Q: The target is the Mur ligase C-terminal domain-containing protein from Syntrophomonas sp.

Target sequence: MIKAGLRSYQRPRRRLRIYRLKRGITLIDDTFNANPNSVNAALDVLTTISKQKNAAVLGNMSELGRYSQRGHTRVGKYAARKRNLTRLFTYGSKARQIGRAAAQTGFPRYKIVHSVNRGSLHQHLKKDIRPGCTILVKGSNSMAMYKTARFIKSRYS

Starting binder: MKYDPVEVAIGLAEAVQPVSDNPEKYPELFERLNSLRRRILRNGGKVEDFAEEIEEIREKIEEEN

Predicted structure:
Amino acid sequence: MIKAGLRSYQRPRRRLRIYRLKRGITLIDDTFNANPNSVNAALDVLTTISKQKNAAVLGNMSELGRYSQRGHTRVGKYAARKRNLTRLFTYGSKARQIGRAAAQTGFPRYKIVHSVNRGSLHQHLKKDIRPGCTILVKGSNSMAMYKTARFIKSRYS
Amino acid sequence: MKYDPVEVAIGLAEAVQPVSDNPEKYPELFERLNSLRRRILRNGGKVEDFAEEIEEIREKIEEEN
């Protein structure tokens, strides 16, 4: 049985840290690092918190070496099979494969937005985030996804 | 008593981190977690239905540390 309510600590920064922001926005900051298993676990958290209004913002997983294509494909397939995931944003050249694999597995293409730079990523997020949305941000440390989490926090604080 | 789905999902994510970081230390748990995730998908993504198995995995990680 998983214990609840006995510990008073907050989760470490950038490791599934949950922020309740204004306009009903919930941010899941999981930006410290990423691999396929941890991304898929974070997607479970996202879609458990929010069944309808949610978005995953995923950067590259940079430490996969020769398994990079397969690892990003695995995440894309998993994301597509989460029946209640509603938007997928990808950032970085390797993360493009997440979106491609999700689309090939049946995730609607119009729900996928790929960005090649952080400026355009933030403009898409600014346009697409709605009141009540839960947003997961995750990627390898080298992607500096904490900057995207910070953008969301400062916009809805 | 009913399990809180969010606490169950966070508990699973906490188990995934050390096993994924050290798969050679946890070869059986690594495979068990992969199998569990497939079963969660077949169960409509309801992680809370696997709360007891998730707790068993977390306890086993603690015992091996």

A: All structures and changes in binding here are predicted, not measured.

Q: True or false: L41E weakens binding to the target.

A: True, binding is predicted to weaken. In the binder's second helix, L41 packs against target Y78 and R81, while glutamate keeps only Y78. Binder R37 also loses Y78. New polar contacts with target N35 and R7 apparently cannot replace that packing.

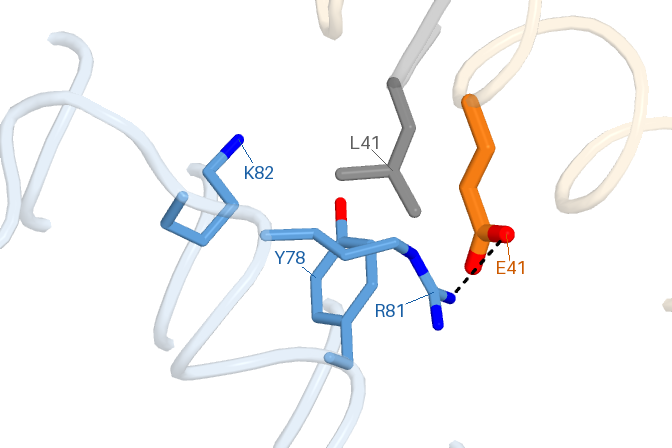
L41E beside target Y78, R81 and K82, with the old side chain gray, the new one orange and target residues blue. Throughout, dashed lines are the polar contacts of just the one model drawn; a bond that most other predictions lack is treated as absent in the text.

Q: Is I10V better, worse or the same as the incumbent, still the starting design?

A: Worse, by prediction. Both side chains reach from the first helix to target R11 and V45, so the contacts don't explain it. The smaller valine may fill the space less well.

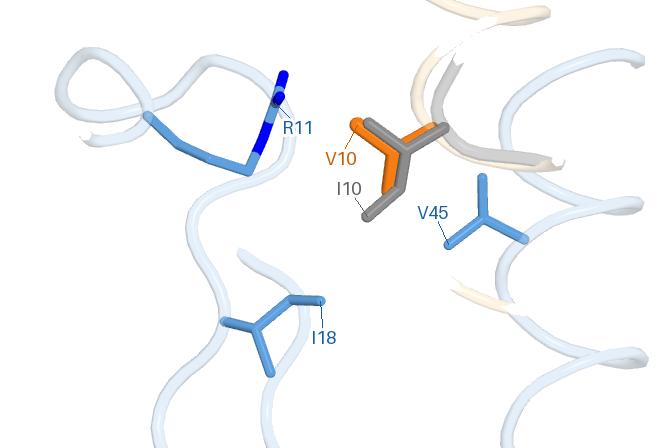
I10V with target R11, I18 and V45.

Q: Does V6F make the binder stick better?

A: No, predicted binding is far worse. V6, in the first helix, rests against target I49. With phenylalanine there is no reliable docked arrangement, suggesting too little room for a ring.

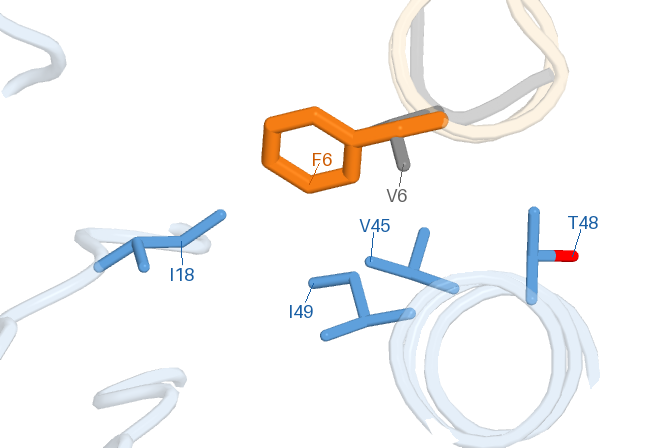
V6F overlaid on the earlier pose, with target I18, V45, T48 and I49.

Q: In which direction does E7F shift affinity?

A: Sharply downward, as modelled. E7, also in the first helix, has no lasting target contact, and phenylalanine only grazes target R7. That explains little, though an acid may suit these arginine-rich surroundings better.

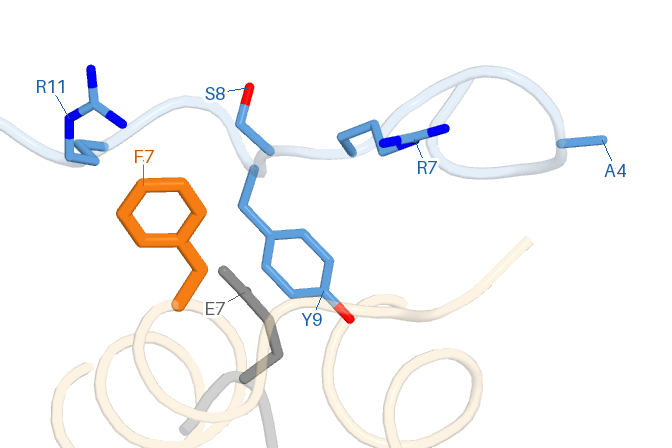
E7F with target A4, R7, S8, Y9 and R11.

Q: What would you expect from S20Q?

A: Expect much weaker binding. Serine in the first helix hydrogen-bonds to target N37, whereas the glutamine variant cannot be placed with confidence. The longer side chain may not fit.

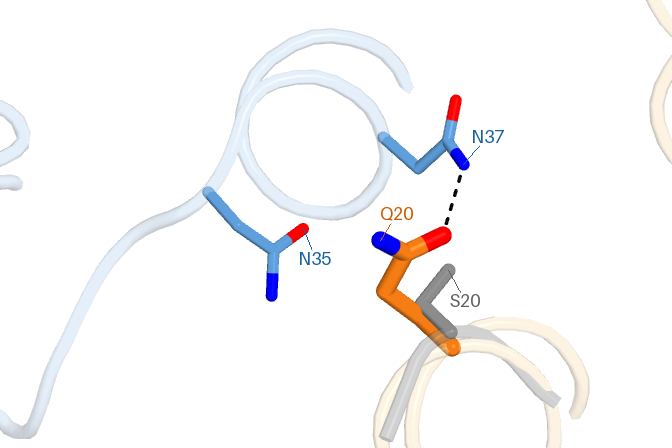
S20Q with target N35 and N37.

Q: True or false: A9V weakens binding.

A: True, and the predicted loss is large. A9 in the first helix lies against target V45 and T48. Valine keeps these and adds D44, but its branched side chain probably crowds a closely fitted spot.

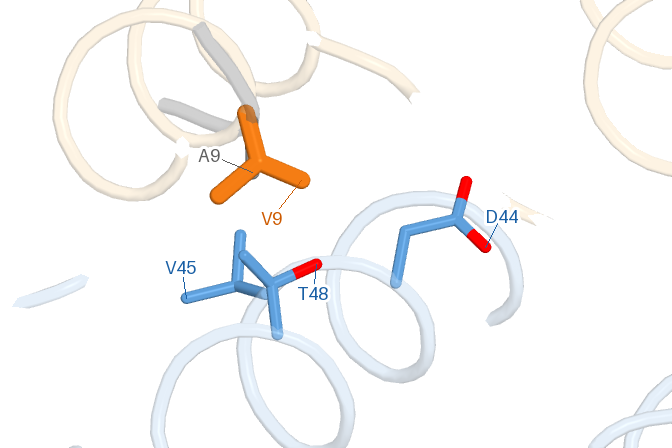
A9V with target D44, V45 and T48.

Q: Is I54M better, worse or the same as the incumbent?

A: It is computed to be worse. Neither residue at this third-helix position steadily touches the target, yet binder S20 loses its hydrogen bond to target N37. The effect may be indirect, through the packing of the binder's helices.

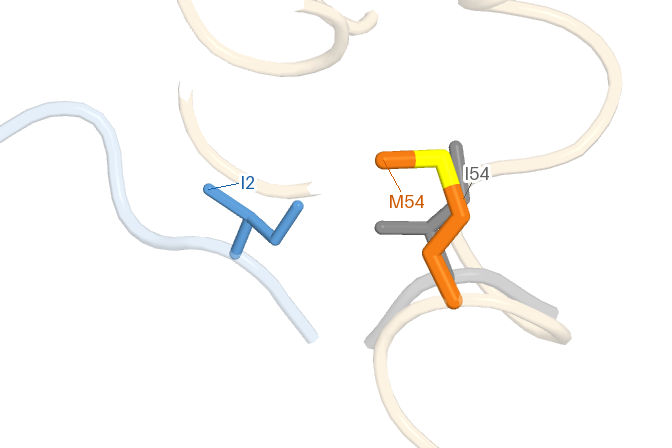
I54M with target I2.

Q: Does I54W improve binding?

A: No, modelled binding is far worse. Isoleucine has no stable target contact to lose, but tryptophan leaves the docking uncertain. As with methionine, the binder's own packing may be disturbed.

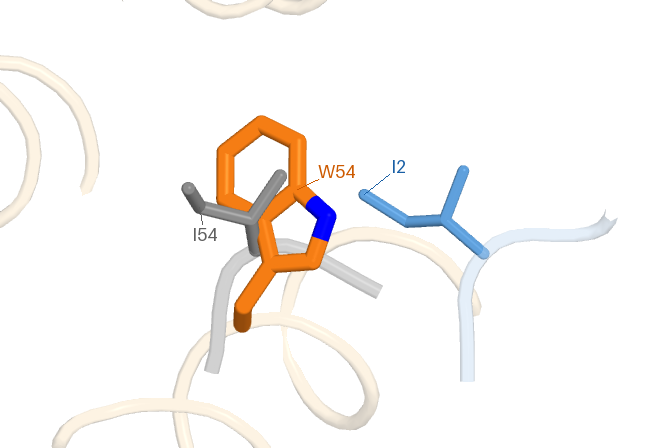
I54W overlaid on the earlier pose, with target I2.

Q: Which way does L41W move affinity?

A: Steeply downward, by prediction. Leucine's fit against target Y78 and R81 gives way to no dependable binding mode. With glutamate also faring worse, the site seems to prefer a medium-sized hydrophobic residue.

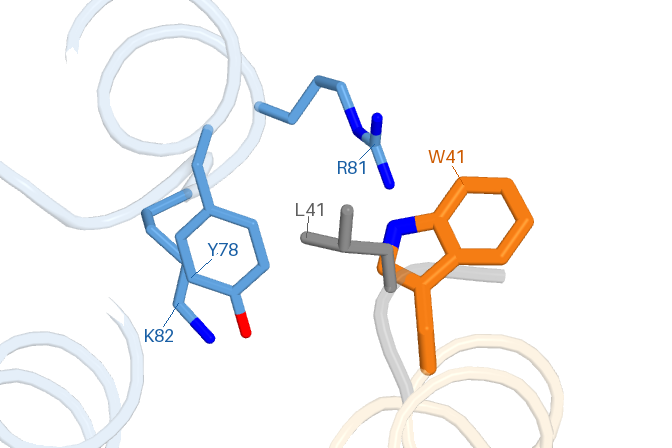
L41W with target Y78, R81 and K82.

Q: What would you expect from V16Q?

A: Expect stronger binding, so V16Q joins the incumbent. Like valine, glutamine in the first helix packs on target N37 and A41, while binder S20 loses its bond to N37. The contacts don't account for the gain, though an amide may suit this partly polar patch.

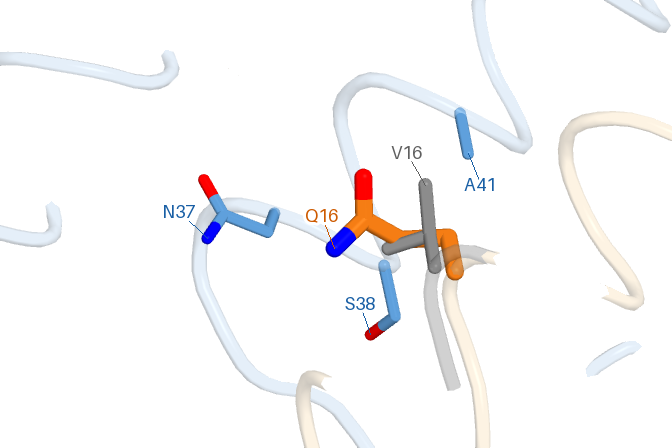
V16Q with target N37, S38 and A41.

Q: True or false: adding R37Q weakens binding.

A: False, predicted binding strengthens, and the incumbent now carries V16Q+R37Q. Arginine in the second helix packs on target N40, A41 and Y78 and forms a salt bridge with D44. Glutamine instead hydrogen-bonds to target R74 and the backbone of target N37. A neutral amide plausibly suits the neighborhood of R74 better than another positive charge.

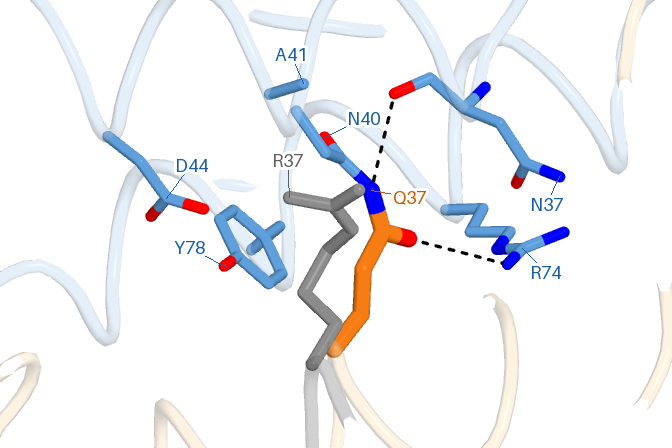
R37Q with target N37, N40, A41, D44, R74 and Y78.

Q: Is R58E better, worse or the same as the incumbent?

A: Far worse, as computed. R58 in the third helix sits near the like charge of target R7, but glutamate finds no steady partner. The binder shifts, separating its V6 from target T48, its E14 from R11 and its N34 from R74. Those losses probably outweigh any relief from repulsion.

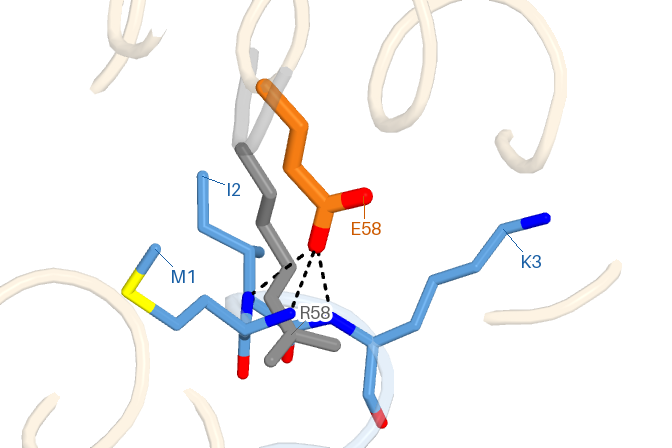
R58E with target M1, I2 and K3, the old binder overlaid on the new pose.

Q: Does N65S make the binder stick better?

A: No, predicted binding stays roughly where it was, and the incumbent stands. Neither residue at the binder's C-terminal tip keeps contact with the target.

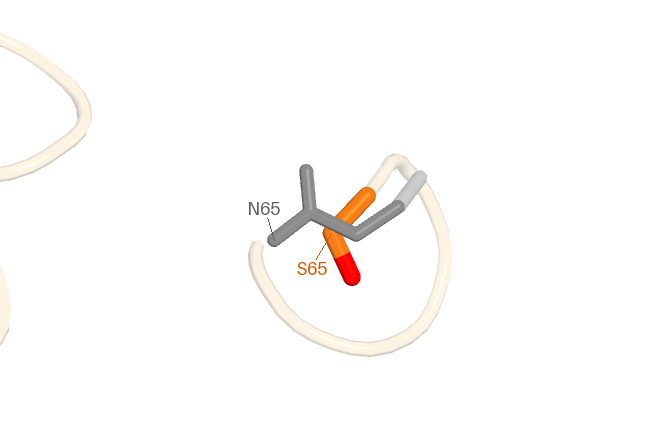
N65S, with no target residue close enough to draw.

Q: Which way does L41E move affinity on the V16Q+R37Q incumbent?

A: Far downward, by prediction. This time glutamate keeps leucine's packing on target Y78 and R81 and adds a salt bridge to R81. Elsewhere, binder Q17 trades target R15 for D30, and binder D21 pairs with R15. Binder A9 loses target T48, and binder N34 loses R74. In both backgrounds, new charge pairs seem a poor substitute for leucine.

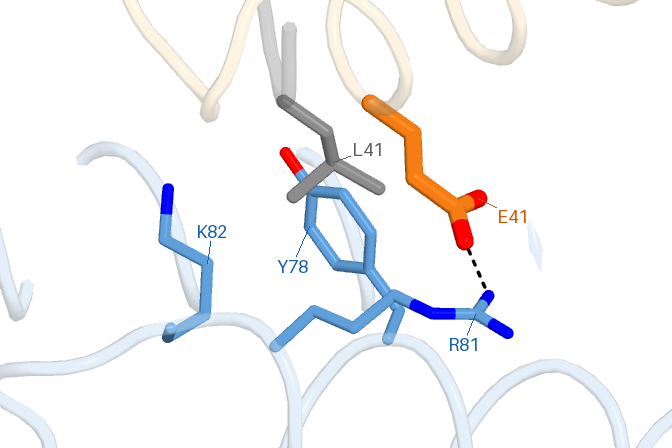
L41E with target Y78, R81 and K82.

Q: What would you expect from L12F?

A: Expect weaker binding. L12 in the first helix only brushes target D44. Phenylalanine packs on target A41, and binder Q37 gains packing on target N40. These additions don't explain the decline, though the ring may strain the fit.

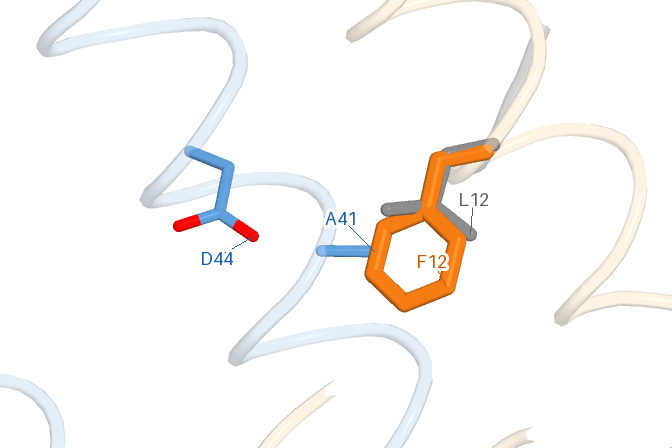
L12F with target A41 and D44.

Q: True or false: N34D weakens binding.

A: False, predicted binding barely shifts, and N34 stays. Asparagine in the second helix hydrogen-bonds to target N37 and R74. Aspartate swaps these for a salt bridge with R74, while binder I10 gains packing on target R11. The exchange appears about even.

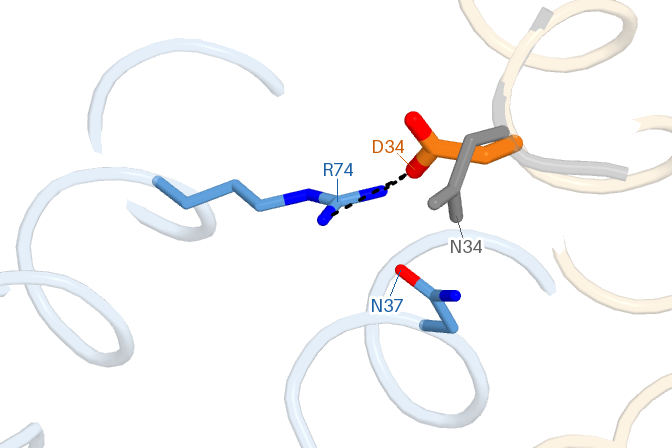
N34D with target N37 and R74.

Q: Which design is best overall?

A: V16Q+R37Q, which is predicted to bind far better than the start and has a confidently modelled interface.

Final sequence: MKYDPVEVAIGLAEAQQPVSDNPEKYPELFERLNSLQRRILRNGGKVEDFAEEIEEIREKIEEEN

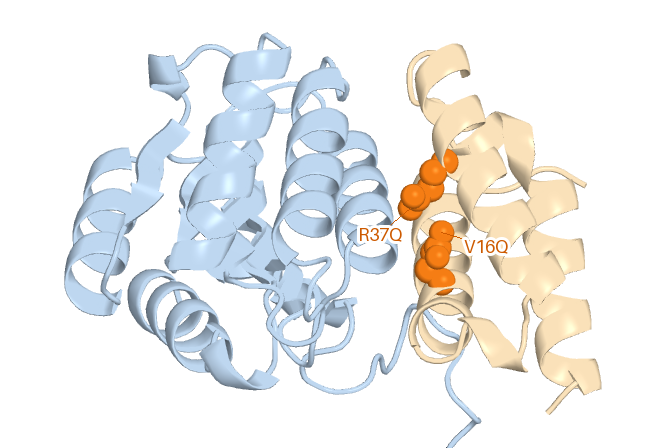
The final complex, with the target pale blue, the binder pale orange and the substituted side chains as orange spheres.

Q: What does this target want from a binder?

A: The predictions favor compact hydrophobic residues along the target helix bearing A41, V45, T48 and I49. That means valine at binder position 6, alanine at 9 and 13, and isoleucine at 10. On the other binder helices, L41 covers target Y78 and R81, and V47 packs on D44.

Around this packing they favor polar side chains. Binder Q16 lies against target N37 and A41, while binder Q37 and N34 hydrogen-bond to target N37 and R74, with aspartate about as good at 34. Binder E14 pairs with target R11, binder Q17 bonds to R15, and binder S20 and D21 bond to N35.

They disfavor aromatic rings at binder positions 6, 7, 12, 41 and 54, larger side chains at 9 and 20, valine at 10, and glutamate at 41 or 58. E7 and I54 are worth keeping despite lacking steady target contacts, and an added contact or salt bridge does not by itself signal better predicted binding.